# Fitting a nanobody to a GlxA family regulator

The surface this nanobody covers is mostly helical, a patch of aromatic and aliphatic side chains with charged and polar neighbors. It belongs to a Burkholderiaceae GlxA family transcriptional regulator with an amidase domain, and the sequence shown may be just one domain of that protein.

Target sequence: MIAIQQYMLDNLAVEHTLASLAERAHMSARNMTRLFSKECGIRPTLFLNNARIDAARRYLESTDLPLRDIARWCGFDGTDGLRRTFQRRLQINPADYRSRFRSADSPDRRQDVVAHAR

Starting nanobody: QVQLVETGGGLVQAGGSLRLSCAASGRTSSDDPMAWFRQAPGTEREFVALIFDSGSAIYADSVKGRFVISRDNDKNMAYLQMNSLKSEDTAIYYCGAGVRGSPGVLPPSGAVDYWGQGTQVTVSS

Here is the predicted structure of the unmutated complex.
């Protein structure tokens, strides 16, 4: 299943279905889903969604790409899809996420100890 | 389907400038963004810059502030203006199209759907 993981990571914007992933793995959709879940601990669709969110976070942090380009490149359903996913999963809209991260780069900034010990 | 032709490479002294051009044919909006990669002898092909049809661009840290990527959407052209060239910029420069998003900020060469033949840039001291 590592090859299927890597394929999804290299093709975030492609519309993946269980059927298309199973065809690539040369097995049934049922068997592919079972093996993937056993090896990765999560279903293929959740793996893909997590990878898309993580990529979008990095683009928001490290680039000036507009939300439209981030959404297209990561495979979200437009900027609305990106916003809904960020609100649902991270409780913040993408523009505010970027703004908050940019504020962290202030010259007088010290790391807040507000969050996790890790 | 997509064909990419690079021009503008050559020999230049350190501190000099070159402008690379990439002419694309058969490219559609689904083959966005366009990018420049480079490969020095004995190294892997590495990301230099990319540009979306919107004009938004990403650069590798090693070229930020020295290189400027641009495009002419009507002519299906991408350009790389390379200023303040250093000997470590010596490489074959490849134009790419259909660069896919990846978990990393900078796309690997495996994320590129179409490549040109490359143009040599040699920076002498």

Residues are numbered sequentially along each chain, not by an antibody scheme. All structures and binding changes here are a model's predictions, not observations. Each step mutates the baseline, the best design so far, whose binding loops are CDR1, CDR2 and CDR3.

## CDR3 and the polar edge

What happens when the binder's Ala111, in CDR3, is mutated to Gln?

The mutation is predicted to stabilize the complex and joins the baseline. Alanine has no steady contact with the target, whereas glutamine rests against the target's Asp10 and hydrogen-bonds to its backbone. The longer side chain probably brings an amide within reach of a partner that a methyl group cannot use.

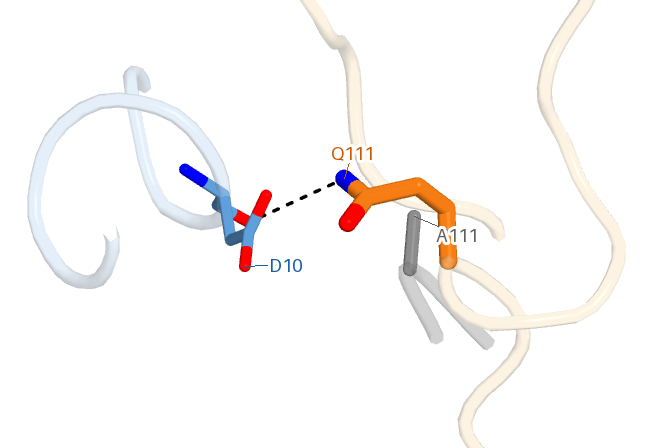
Ala111 to Gln beside Asp10, with the old side chain gray, the new one orange and the target residue blue. The close-ups each come from a single predicted structure, whose polar contacts are dashed; some don't hold up in repeat predictions, and the text doesn't count them.

## Around the target's Trp73

How does the design respond to Ile58 to Leu, in CDR2?

The prediction is essentially unchanged, so the baseline keeps Ile58. Isoleucine lies against the target's Thr63, Leu65 and Trp73, and leucine retains Thr63 and Trp73. This largely nonpolar spot seems to accept either isomer.

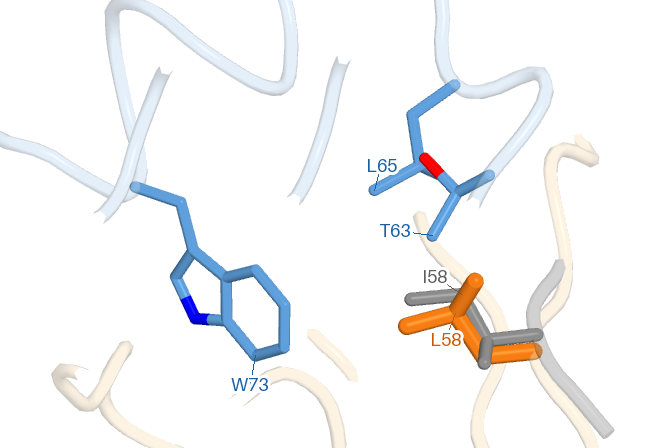
Ile58 to Leu, with the target's Thr63, Leu65 and Trp73.

What about Leu50 to Ile in CDR2, together with Val99 to Leu in CDR3?

The pair is strongly disfavored by the calculation and is dropped. Leu50 touches the target's Trp73, but Ile50 has no steady contact. At binder position 99, a backbone hydrogen bond to Trp73 gives way to packing. The binder also loses contact between Ile58 and Trp73, and the hydrogen bonds from Arg100 and Ser102 to the target's Asp10 and Tyr59, respectively.

A new salt bridge from the binder's Asp31 to the target's Arg72 does not compensate, even with a new backbone bond from Arg100 to the target's Ala13. A disturbed fit around Trp73 is a plausible cause, but neither mutation can be singled out.

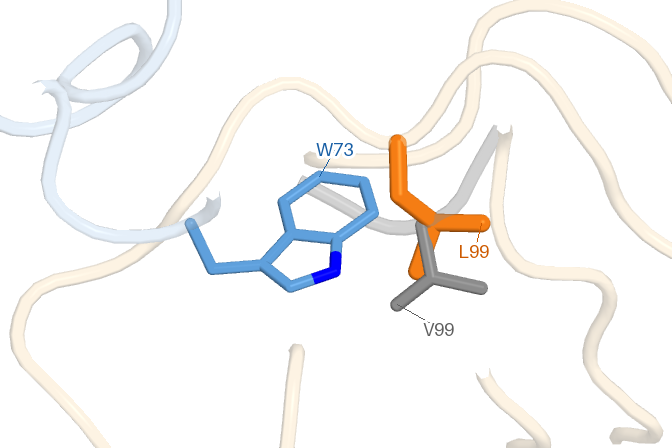
Val99 to Leu, with the target's Trp73.

What follows from combining Ile58 to Trp with Gly101 to Leu, in CDR3?

This design comes out far behind in the prediction, and the baseline stands. Trp58 meets the target's Tyr59, Thr63 and Trp73 but leaves Leu65. Where Gly101 only grazes the target, Leu101 presses on Leu12, Tyr59, Trp73 and Cys74. Meanwhile, the binder's Arg100 and Ser102 lose the same hydrogen bonds as in the previous step, and its Val105 leaves the target's Arg58. The added bulk may displace CDR3, though either mutation could be responsible.

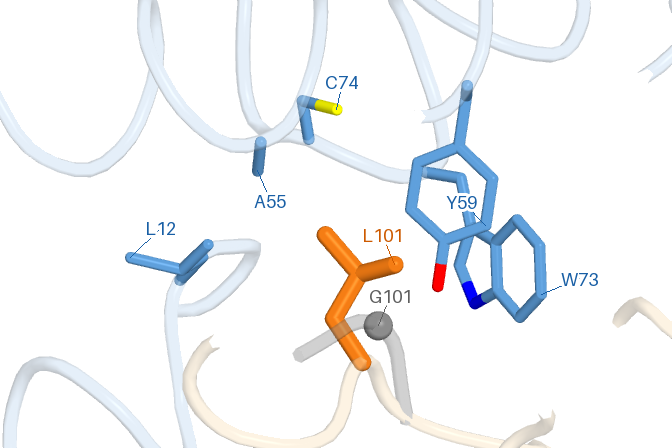
Gly101 to Leu, with the target's Leu12, Ala55, Tyr59, Trp73 and Cys74.

How does Phe52 to Glu, in CDR2, fare?

The mutant is predicted to bind much more weakly and is set aside. Phe52 lies across the target's Leu65, Asp69 and Trp73. With glutamate, the model cannot place the binder reliably, so no new contacts can be read. Removing a nonpolar ring and putting a negative charge near Asp69 are both likely costs.

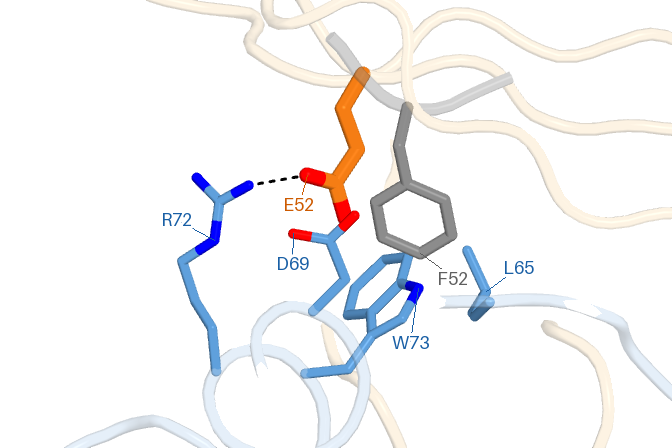
Phe52 to Glu, with the target's Leu65, Asp69, Arg72 and Trp73.

What if Ile58 to Leu is paired with Gly101 to Pro?

This combination is favored by the calculation, and both mutations enter the baseline. Leu58 touches the target's Thr63, Leu65 and Trp73, as isoleucine does, while Pro101 turns glycine's glancing contacts with Leu12, Tyr59 and Trp73 into packing. The binder's Val105 trades the target's Arg58 for Tyr59, its Ser102 loses the hydrogen bond to Tyr59, and its Pro103 leaves the target's Leu9.

Since Leu58 alone is neutral, proline probably supplies the gain. Its compact ring suits aromatic faces and restricts the backbone, so it may fill this space without crowding it.

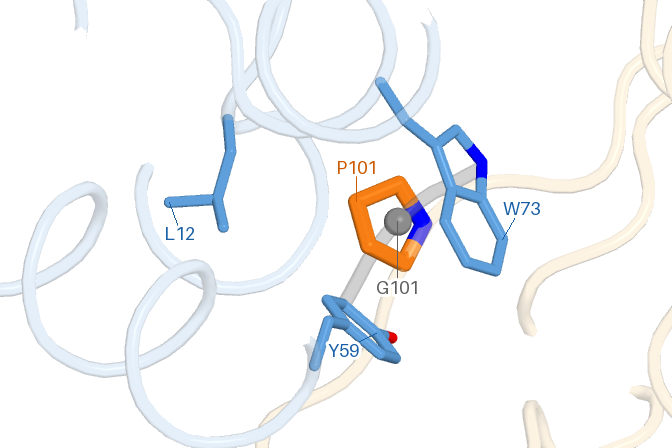
Gly101 to Pro, with the target's Leu12, Tyr59 and Trp73.

What does Leu58 to Lys do to this baseline?

It is predicted to destabilize the complex severely, so leucine stays. Leucine's packing against the target's Thr63, Leu65 and Trp73 gives way to an arrangement too uncertain to interpret. A charged amine presumably pays heavily for shedding water on this surface.

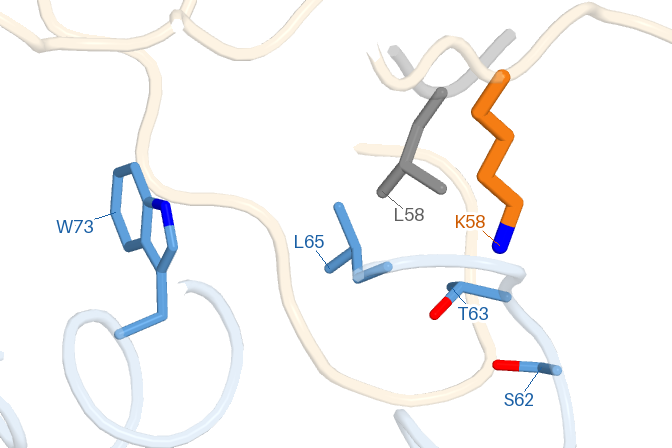
Leu58 to Lys, with the target's Ser62, Thr63, Leu65 and Trp73.

And the opposite charge, Leu58 to Glu?

The result is far inferior by the score and is discarded. Again there is no dependable complex to compare with leucine's packing. With both charges disfavored and both aliphatic isomers accepted, the position appears to need hydrophobic character.

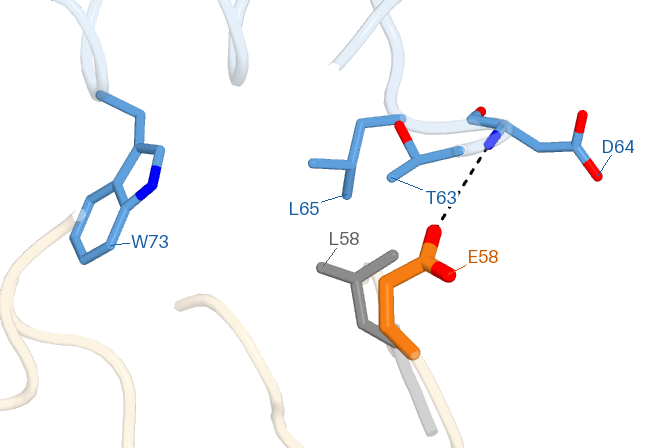
Leu58 to Glu, with the target's Thr63, Asp64, Leu65 and Trp73.

## Across the CDR3 and CDR2 faces

Back in CDR3, what is the effect of Gln111 to Thr?

The threonine variant is predicted to bind more weakly, and Gln111 remains. Glutamine's packing and hydrogen bond with the target's Asp10 disappear, with no lasting contact in their place. Threonine is polar but, like alanine, short, which suggests that reach matters here.

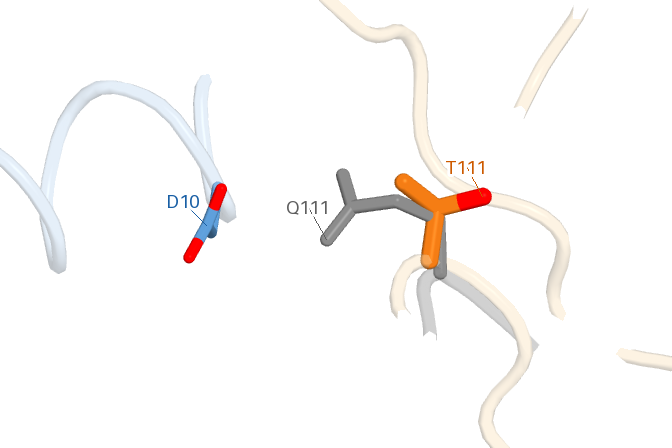
Gln111 to Thr, with the target's Asp10.

Where does Phe52 to Asn leave the design?

It comes out far behind in the prediction and is not kept. Phenylalanine covers the target's Leu65, Asp69 and Trp73, while asparagine yields no trustworthy placement of the binder. Because asparagine is uncharged, repulsion is unlikely to be the whole explanation for glutamate. Loss of the ring is the shared feature.

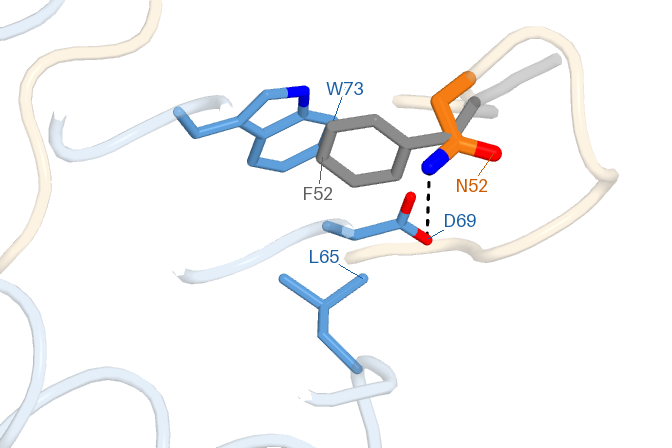
Phe52 to Asn, with the target's Leu65, Asp69 and Trp73.

What comes of Ser102 to Gly, in CDR3?

Glycine is superior by the score and is carried forward. Serine only brushes the target's Arg58 and Tyr59 in this baseline, whereas the backbone of Gly102 hydrogen-bonds to Arg58. Between the binder's Pro101 and Pro103, glycine may permit a turn that serine adopts less easily.

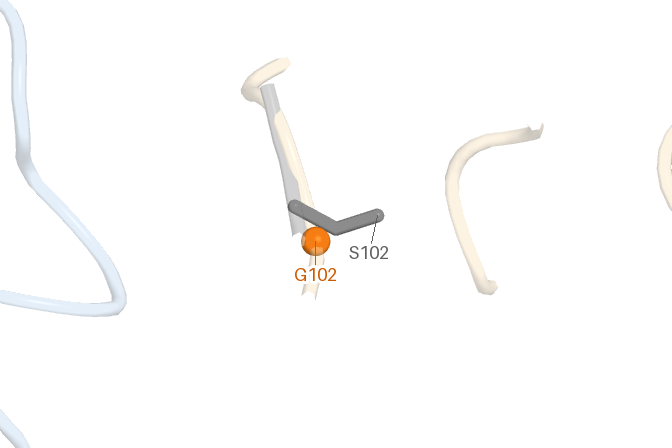
Ser102 to Gly, with no target residue near enough to draw.

How does Phe52 to Tyr compare with the baseline?

The calculation strongly disfavors it, so Phe52 stays. Both rings lie against the target's Leu65, Asp69 and Trp73, and the contacts therefore do not explain the result. One possibility is that the added hydroxyl is poorly accommodated. All the replacements tried here are more polar than phenylalanine.

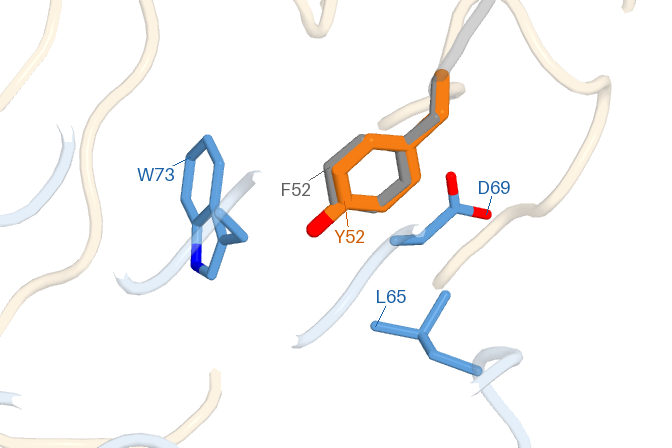
Phe52 to Tyr, with the old binder overlaid on the new pose beside the target's Leu65, Asp69 and Trp73.

## The rim of the interface

What happens with Ser54 to Gly, in CDR2?

The designs are about level in the prediction, and serine is retained. Its hydrogen bond to the target's Asp69 is lost, and glycine merely skims Arg68. That bond may be worth little because water can replace it.

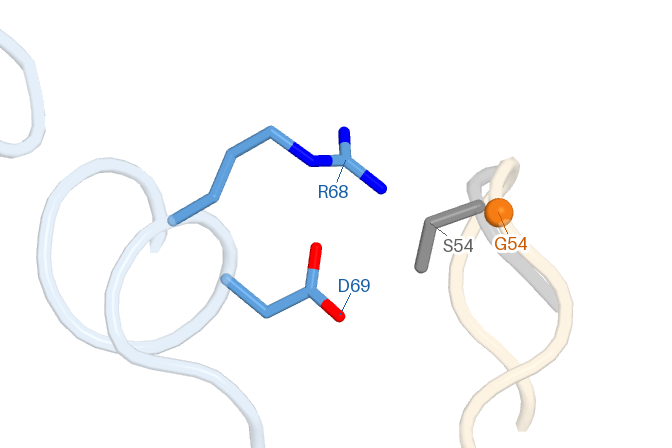
Ser54 to Gly, with the target's Arg68 and Asp69.

What does Arg100 to Lys change in CDR3?

Predicted binding hardly moves, leaving the baseline as it is. Arginine hydrogen-bonds to the target's Asn11 and the backbone of Asp10, while lysine keeps only the Asn11 bond. Arginine's link to Asp10 thus seems dispensable in this design.

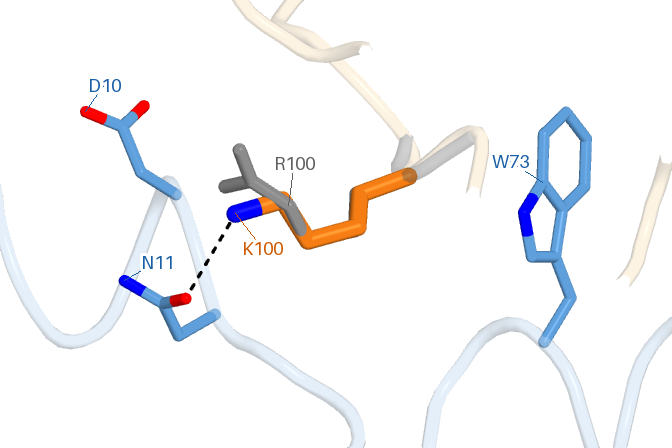
Arg100 to Lys, with the target's Asp10, Asn11 and Trp73.

How does Ser54 to Arg turn out?

It is neither favored nor disfavored by the calculation, and is not adopted. Arginine gives up serine's bond to the target's Asp69 and lies against the like-charged Arg68. The binder's Asp31 and Asp53 gain salt bridges to the target's Arg72 and Arg68, respectively, while its Pro101 loses contact with the target's Leu12. These gains and costs may cancel.

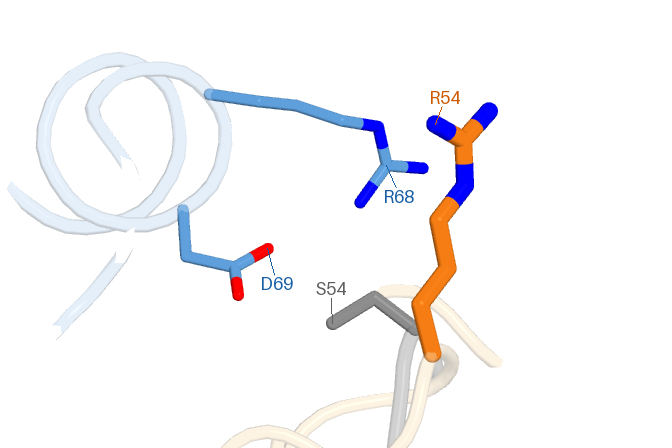
Ser54 to Arg, with the target's Arg68 and Asp69.

What results from Ala57 to Asp, in CDR2?

The variant is roughly equivalent by the score, so Ala57 stays. Either residue makes only faint contact with the target's Leu65, which probably lets the added charge remain in water.

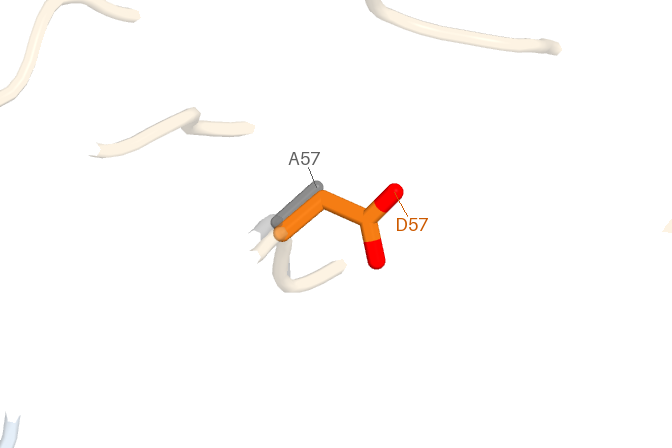
Ala57 to Asp, with no target residue near enough to draw.

## The whole interface

The best design carries Ile58 to Leu, Gly101 to Pro, Ser102 to Gly and Ala111 to Gln. It comes out far ahead of the starting nanobody in the prediction, and its interface is modelled with confidence.

Final nanobody: QVQLVETGGGLVQAGGSLRLSCAASGRTSSDDPMAWFRQAPGTEREFVALIFDSGSALYADSVKGRFVISRDNDKNMAYLQMNSLKSEDTAIYYCGAGVRPGPGVLPPSGQVDYWGQGTQVTVSS

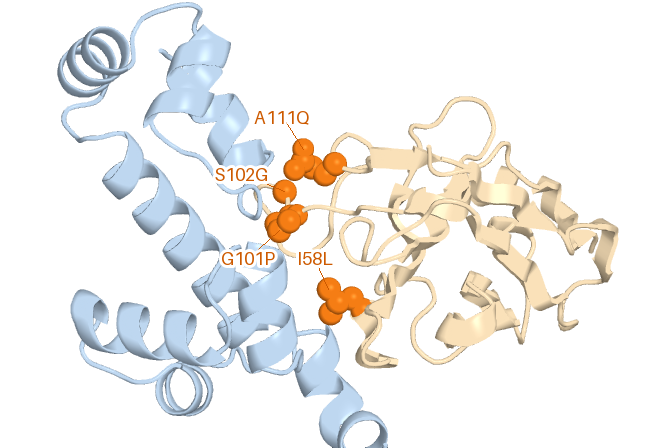
The final complex, with the target pale blue, the binder pale orange and the side chains that differ from the start as orange spheres.

The predictions favor a close nonpolar fit around the target's Trp73, supplied by the binder's Pro33, Leu50, Phe52, Leu58 and Pro101, alongside a backbone hydrogen bond from Val99. They prefer phenylalanine at position 52, leucine or isoleucine at 58, and proline followed by glycine at 101 and 102. At 111 they favor glutamine, whose amide can reach the backbone of the target's Asp10. Binder positions 54, 57 and 100 tolerate the substitutions tried.

The calculations argue against more polar residues at 52, even tyrosine, against either charge at 58, and against short side chains at 111. They also disfavor Ile50 with Leu99 and Trp58 with Leu101, pairings that add some packing but give up existing contacts around Trp73 and along CDR3.